The target, a bacterial DUF3168 domain-containing protein: MKFEQAEAAVRAYFNTGWAARTPIAWPDVSFTPPNNATWVRFSMKNNDGYQASMGSPGSNRFRRVGMVYIDIFQPAGQGSIDARKKADIAHDIFLANTLPGITFSNINARDIGKDATGAYQWKVSAAFKYDRIA

The starting binder, a nanobody of 119 residues: EVQLVESGGGLVQPGGSLRLSCAASGRTFSINQMGWFRQAPGQEREFVALILISTGIIDYSDSAKGRFTISRDNAKNTVYLQMNSLKPEDTGVYFCAAIVSFPNLKMYWGQGTQVTVSS

A model of the two together, with the target as the first chain:
Amino acid sequence: MKFEQAEAAVRAYFNTGWAARTPIAWPDVSFTPPNNATWVRFSMKNNDGYQASMGSPGSNRFRRVGMVYIDIFQPAGQGSIDARKKADIAHDIFLANTLPGITFSNINARDIGKDATGAYQWKVSAAFKYDRIA
Amino acid sequence: EVQLVESGGGLVQPGGSLRLSCAASGRTFSINQMGWFRQAPGQEREFVALILISTGIIDYSDSAKGRFTISRDNAKNTVYLQMNSLKPEDTGVYFCAAIVSFPNLKMYWGQGTQVTVSS
């Protein structure tokens, strides 16, 4: 699986599981955060890869690893209960771990708290890995 | 594969109530989330209510909170949407949805049932 295919697959995986519950801020897409509703930001970070097998030219596994982040924002004056609920949902999407060719692990949800504008934030993170055969 | 069959739609006056039902069949053991979406003419399908099967977490859209109640009967693989205090803006086609986690994360839709709120 190539980098572009893996990123598209993870975006689609989250999008399917999220079921349009909130607006999503995607990388490289114009987005205006709503003033009155919970919204989320999707981001991915690719880390260094490594060779995971050897001795079989054209059939060796090269492992790619990285992180996916779901930042969840509940606007000021609305509390934090919806953000916490959405964090549990995002956590469960990655815990299901059912994306062919990509494995999620180390799924965490962290209460970030209020920012300077009073918006409440939760952060869900998941490590991912996938292989390329070459 | 999962099949979903909705029922319970109809015509109702503002302030009225309706109860929608959705029965799931097929590979129902792999359903991760189940619930309801709606679509008004010329608009995108929007989230109404979902239940996470594994945890029992219930999630409502802002427009549904306080007026709609989702519930399920695990023995029959059926979810219900009790809609109270209906408004003309609730008019649309209501679709049952199931998000299946195995072997892949995939969304299945029912055929939809029409809900019309008018005086």

The site combined a charged helical face, bearing target Asp82, Lys85, Lys86, Asp88 and Asp92 around the apolar Ile89, with nearby Arg21 and an uncharged patch that included Tyr13, Thr16, Gly17 and the loop from Thr98 to Pro100. The nanobody's CDR2 lay against the charged face and CDR3 over the patch. CDR1 reached target Gly17 and Arg21, while framework residues Phe37 and Phe47 rested on target Ala19 and Arg21, respectively. Numbering is sequential along each chain and follows no antibody scheme. All structures and changes in binding described here were computed, and none was confirmed by measurement.

The first candidate combined S101D and N104D in CDR3. The backbone of Ser101 had hydrogen-bonded to target Thr98, and Asn104 had rested against target Pro100. The interface was predicted to be far less stable, and the starting design remained the incumbent. No reliable bound structure emerged. Placing two carboxylates near an uncharged loop may have been costly, although their effects could not be separated.

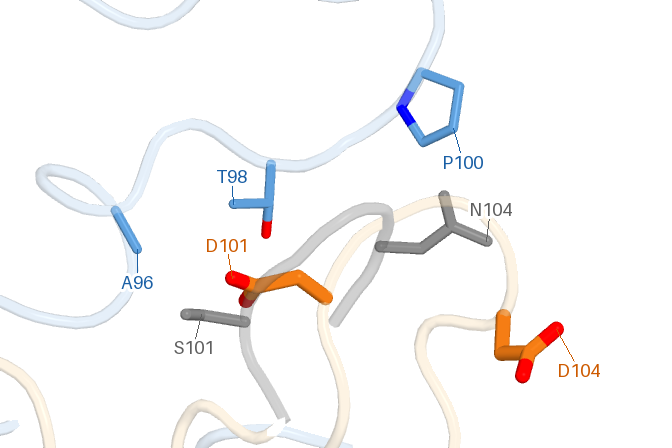
S101D and N104D near target Ala96, Thr98 and Pro100, with old side chains gray, new ones orange and target residues blue. The close-ups each come from a single predicted structure, whose polar contacts are dashed; a bond that most other predictions lack is treated as absent in the text.

The substitution F102K altered a CDR3 residue that had no persistent contact with the target. The predicted outcome was essentially unchanged affinity, and the incumbent stayed. Lysine only grazed target Thr98, suggesting that this side chain lay outside the working interface.

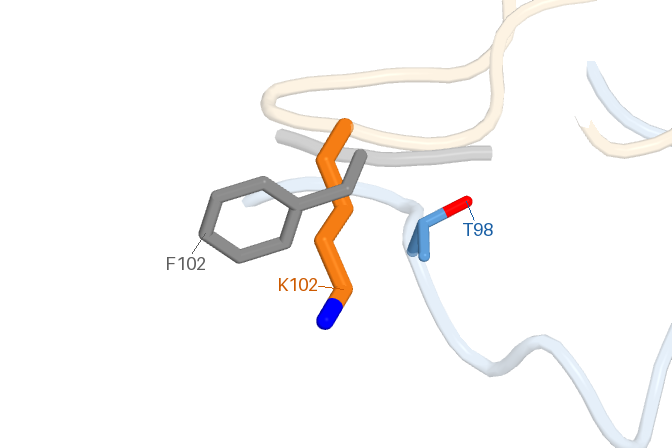
F102K beside target Thr98.

S101A removed the hydroxyl from the CDR3 serine whose backbone bonded to target Thr98. In the calculations it appeared to boost binding, and this candidate became the incumbent. The backbone bond survived, and binder Ile99 now packed against target Gly17. The hydroxyl was apparently dispensable, and alanine may have let the loop settle more closely.

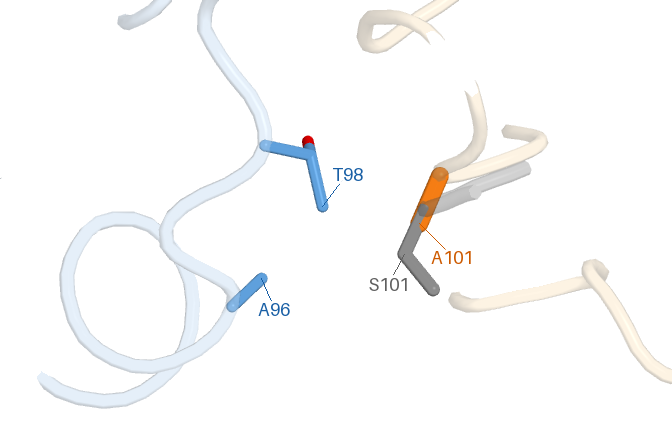
S101A with target Ala96 and Thr98.

P103A and N104D came together in CDR3, where Pro103 had brushed target Thr98 and Pro100, and Asn104 had lain against target Leu99 and Pro100. The modelled interaction lost strength against the incumbent. Ala103 made only glancing contact; Asp104 kept target Pro100 and formed a main-chain bond with Thr98, while binder Ala101 lost its bond to that threonine. Either a looser loop or the added charge could have been responsible.

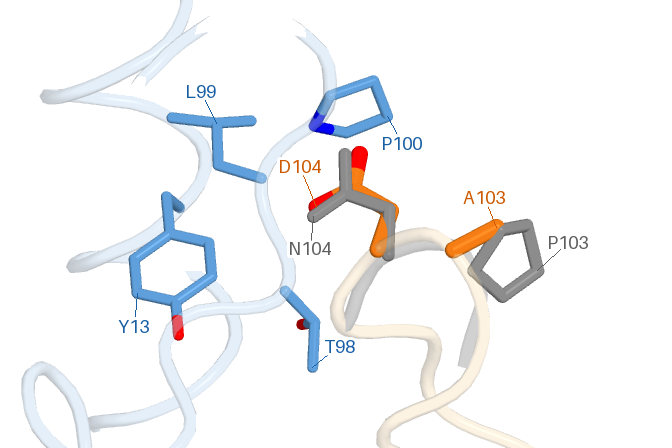
P103A and N104D with target Tyr13, Thr98, Leu99 and Pro100.

In CDR2, S54T was paired with I57L. Ser54 had scarcely reached target Asp92, whereas Ile57 had packed against target Lys85 and Asp88. The prediction pointed to a large loss of affinity. Thr54 held no steady contact, and Leu57 exchanged target Lys85 for Ile89, suggesting that its different branching altered the fit along the helix.

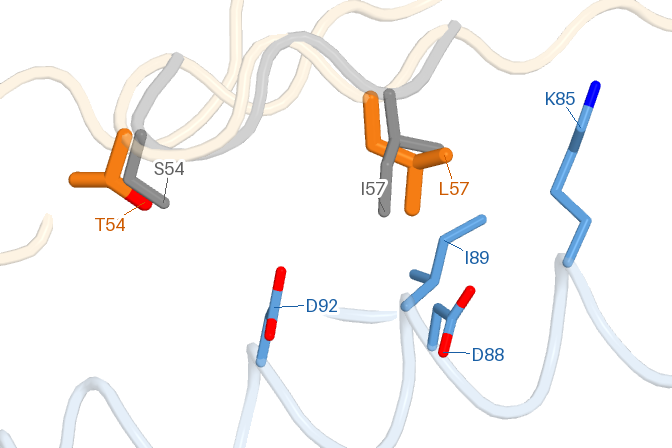
S54T and I57L with target Lys85, Asp88, Ile89 and Asp92.

I57M changed only the isoleucine lying across target Lys85 and Asp88. The computed interface was much less stable. Methionine, like leucine, contacted target Asp88 and Ile89 instead, and binder Ile99 came away from target Gly17. Both replacements were hydrophobic, so the position probably depended on the β-branched shape of isoleucine.

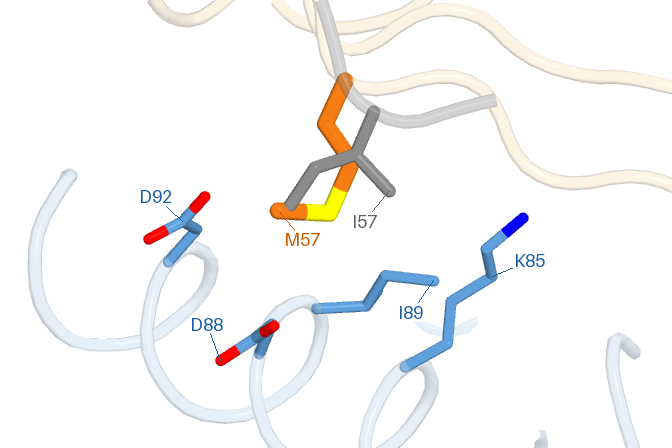
I57M with target Lys85, Asp88, Ile89 and Asp92.

The next candidate carried L52A and D59P in CDR2. Leu52 had covered target Ile89 and Asp92. Asp59 had formed salt bridges with target Arg21 and Lys86 and packed against Lys85, Lys86 and Ile89, despite the nearby like charge of target Asp82. Predicted affinity fell steeply. The binder could not be placed with confidence, plausibly because apolar packing and charge pairing had been removed together.

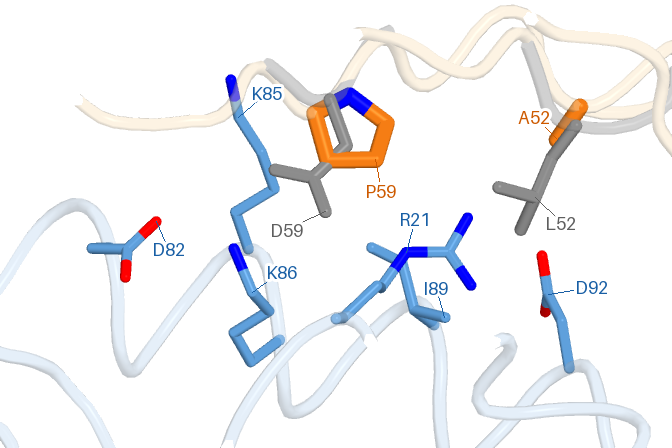
L52A and D59P laid onto the earlier design's pose, with target Arg21, Asp82, Lys85, Lys86, Ile89 and Asp92.

I58E and P103G altered CDR2 and CDR3 together. Ile58 had bonded through its backbone to target Lys85, and Pro103 had lightly touched target Thr98 and Pro100. The pair appeared to improve computed binding and joined S101A in the new incumbent.

Glu58 kept the backbone bond, with no salt bridge evident. Gly103 and Asn104 gained backbone bonds to target Thr98 as Ala101 lost its own. Binder Asn32 and Ser54 replaced Thr55 as hydrogen-bond partners of target Asp92, and binder Leu50 eased away from target Arg21. Glycine may have freed the loop to present its backbone, and glutamate may have suited the nearby lysines, but neither was tested alone.

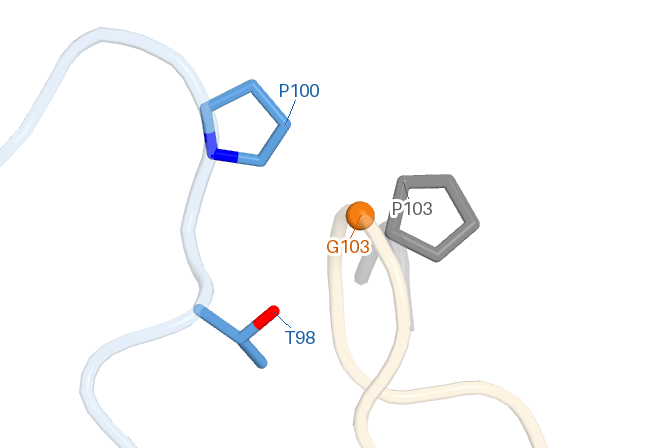
P103G with target Thr98 and Pro100.

L50A shortened a CDR2 side chain that now only skimmed target Ala19 and Arg21. The modelled interaction was weaker than the incumbent's. Alanine still grazed Arg21, but binder Asp59 lost its packing against target Lys86, and binder Gly103 and Leu105 lost contacts with target Thr98. The leucine may therefore have buttressed the binding loops despite touching little itself.

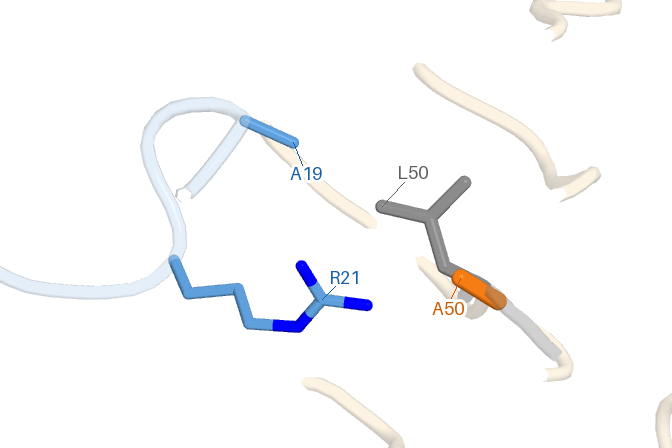
L50A with target Ala19 and Arg21.

L105N replaced the CDR3 leucine nestled against target Tyr13, Thr16 and Thr98. The calculations signalled a large affinity loss. Asparagine retained Tyr13 and Thr16 and bonded to the Tyr13 backbone, but left Thr98. Binder Asn32 and Ser54 also lost target Asp92, and binder Ile99 lost target Gly17. A new hydrogen bond apparently did not repay the loss of leucine's apolar fit.

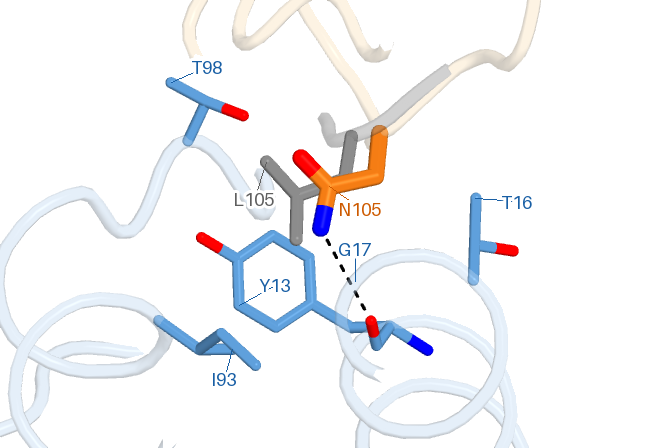
L105N with target Tyr13, Thr16, Gly17, Ile93 and Thr98.

D59E and L105D changed both the aspartate bridging target Arg21 and Lys86 and the leucine against target Tyr13, Thr16 and Thr98. The predicted interface was far less stable, with no dependable binding geometry. A longer acid may have upset the charge pairing, while a carboxylate at position 105 would probably have been costly to strip of water.

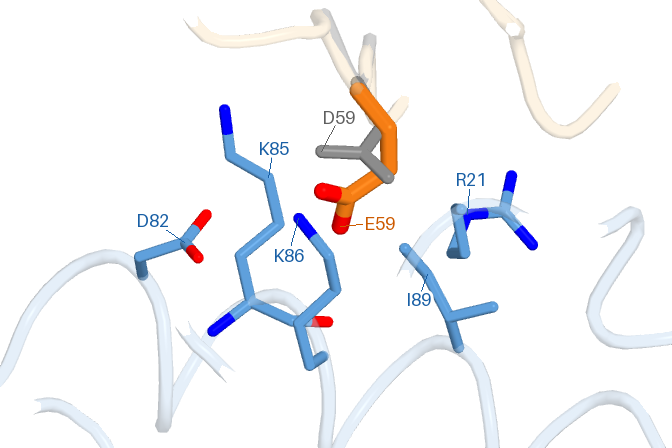
D59E laid onto the earlier design's pose, with target Arg21, Asp82, Lys85, Lys86 and Ile89.

I99R replaced the CDR3 isoleucine resting on target Gly17. The predicted outcome was a severe loss of affinity. No convincing complex was obtained, so contacts offered no explanation, though a long, charged side chain would plausibly fit poorly against the exposed backbone at a glycine.

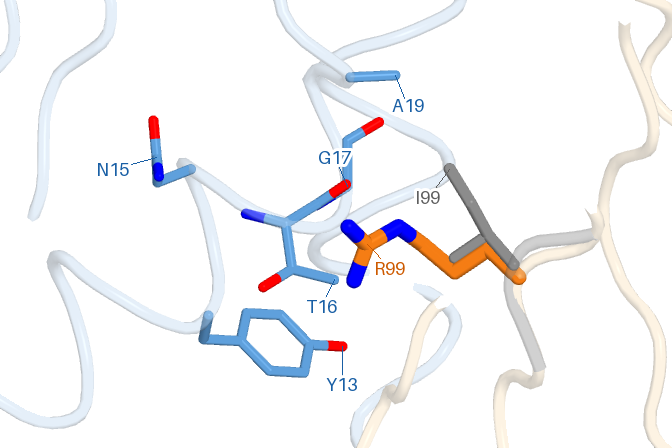
I99R laid onto the earlier design's pose, with target Tyr13, Asn15, Thr16, Gly17 and Ala19.

D59E was then made alone, adding a methylene to the acid paired with target Arg21 and Lys86. It appeared to compromise modelled binding badly. Glutamate bridged target Lys85 and Lys86, abandoning Arg21 while remaining near Asp82; binder Leu50 regained its packing against Arg21. Since charge was conserved, the placement of the carboxylate probably mattered.

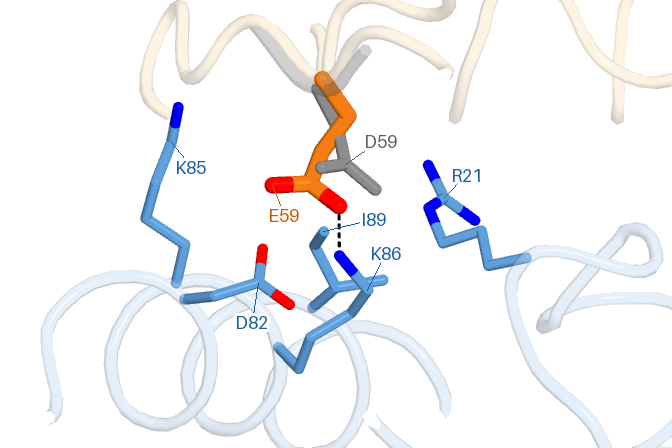
D59E with target Arg21, Asp82, Lys85, Lys86 and Ile89.

L52R exchanged the CDR2 leucine over target Ile89 and Asp92. The computed interaction lost much of the incumbent's strength. Arginine formed a salt bridge with target Asp92, bonded to the Asp88 backbone and packed against Asp88 and Ile89. However, binder Asn32 and Ser54 lost their bonds to Asp92, and binder Ile57 left target Lys85. The new ion pair seemingly displaced more than it supplied.

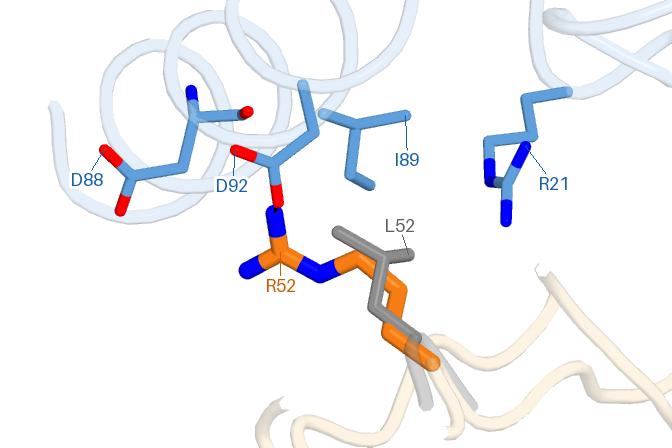
L52R with target Arg21, Asp88, Ile89 and Asp92.

D59P was next combined with N104Y. Asp59 had paired with target Arg21 and Lys86, while Asn104 had held target Thr98 through its backbone and touched Pro100. The prediction indicated a large drop in affinity, and the binder found no well-defined position. Proline's lack of charge and its backbone constraint were plausible causes, leaving the effect of tyrosine unresolved.

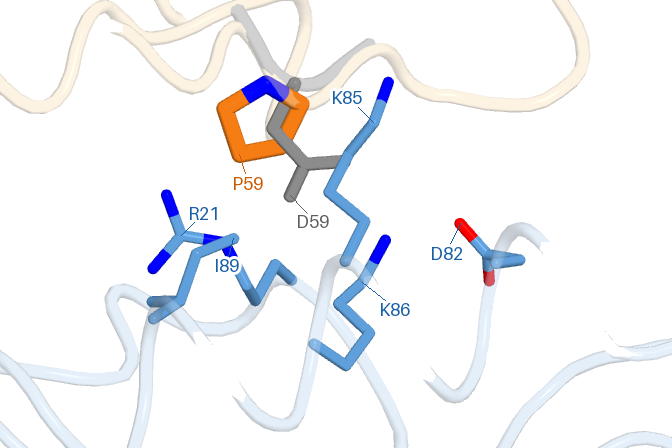
D59P laid onto the earlier design's pose, with target Arg21, Asp82, Lys85, Lys86 and Ile89.

I99T put a smaller, polar residue in place of the isoleucine against target Gly17. The modelled interface became much less stable. Threonine merely brushed target Thr16. Binder Ala101 gained packing against target Thr98, but binder Asn104 and Leu105 lost contacts there, and binder Asn32 lost target Asp92. Together with the arginine result, this suggested a need for apolar bulk of the proper size.

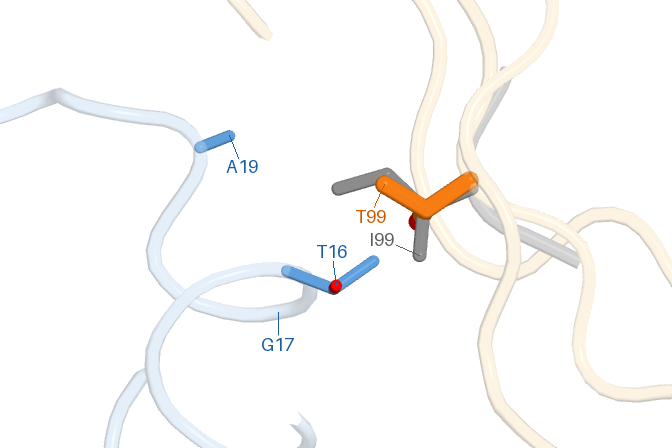
I99T with target Thr16, Gly17 and Ala19.

Q33W replaced the CDR1 glutamine that hydrogen-bonded to target Arg21 and the backbone of Gly17. Predicted affinity was far lower. Tryptophan lay against target Ile89 and the binder shifted, pulling its Leu52 off target Ile89 and Asp92 and its Asn32 off Asp92. The indole probably could neither reproduce the amide's bonds nor fit its space.

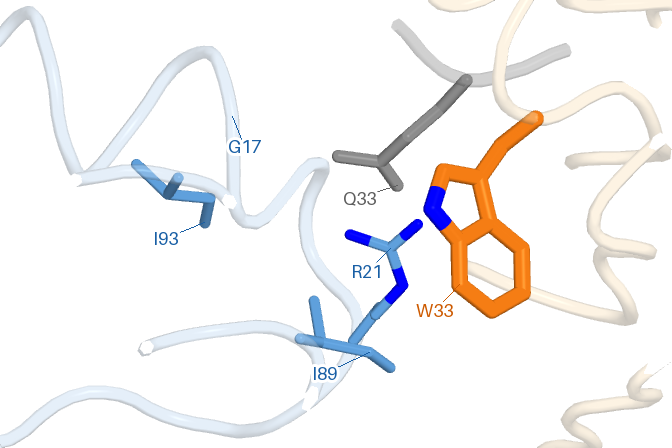
Q33W with target Gly17, Arg21, Ile89 and Ile93.

E58Y and L105V changed the glutamate whose backbone bonded to target Lys85 and the leucine against target Tyr13, Thr16 and Thr98. The pair appeared to weaken computed binding greatly. Tyr58 kept the backbone bond, while Val105 retained Tyr13 and Thr16 but missed Thr98. Binder Thr55 replaced Asn32 and Ser54 at target Asp92, binder Leu50 returned to target Arg21, and binder Ile57 left target Lys85. Valine's shorter reach or the lost charge could have contributed.

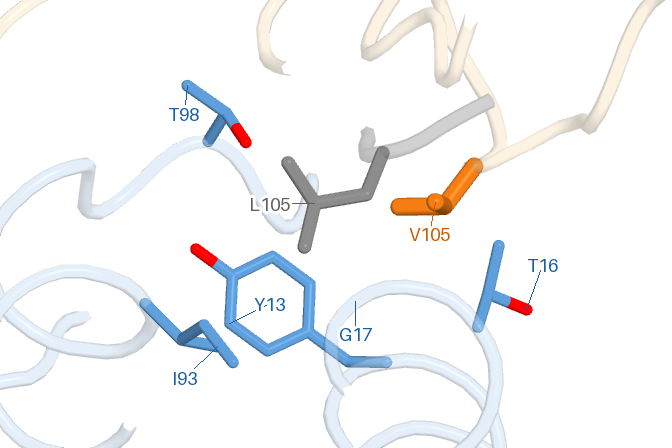
L105V with target Tyr13, Thr16, Gly17, Ile93 and Thr98.

The best design overall carried S101A, I58E and P103G, had a confidently modelled interface, and was predicted to bind far better than the start: EVQLVESGGGLVQPGGSLRLSCAASGRTFSINQMGWFRQAPGQEREFVALILISTGIEDYSDSAKGRFTISRDNAKNTVYLQMNSLKPEDTGVYFCAAIVAFGNLKMYWGQGTQVTVSS

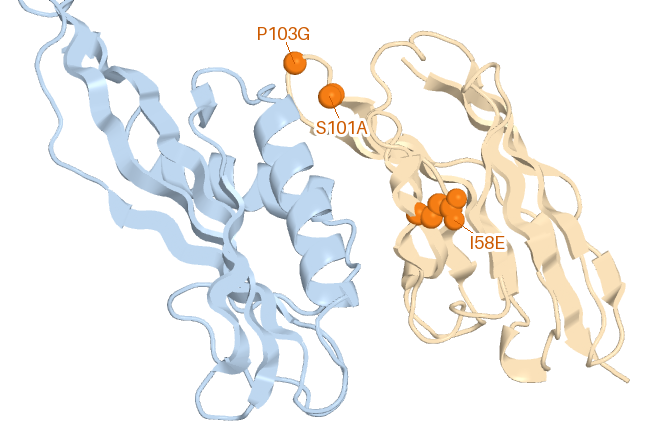
The final complex, with the target pale blue, the binder pale orange and side chains that differ from the start as orange spheres.

Against the charged face, the predictions favored a binder with a short acid at position 59 to span target Arg21 and Lys86, β-branched isoleucine at 57, and leucine at 52, with another leucine at 50 as likely support. Small polar residues at 32 and 54 served target Asp92, and glutamine at 33 linked target Gly17 and Arg21. Over the uncharged patch, they favored aliphatic Ile99 and Leu105, alanine at 101, and a CDR3 backbone able to bond with target Thr98. Binder Gly103 and Glu58 were favored as a pair, while position 102 tolerated lysine.

The predictions argued against lengthening the acid at 59, reshaping 57, putting a bulky aromatic at 33, or making 52, 99 or 105 polar or charged, and every candidate with an added acid in CDR3 fared worse. A new hydrogen bond or salt bridge offered no expected gain in affinity when it came at the cost of the close fit at these positions.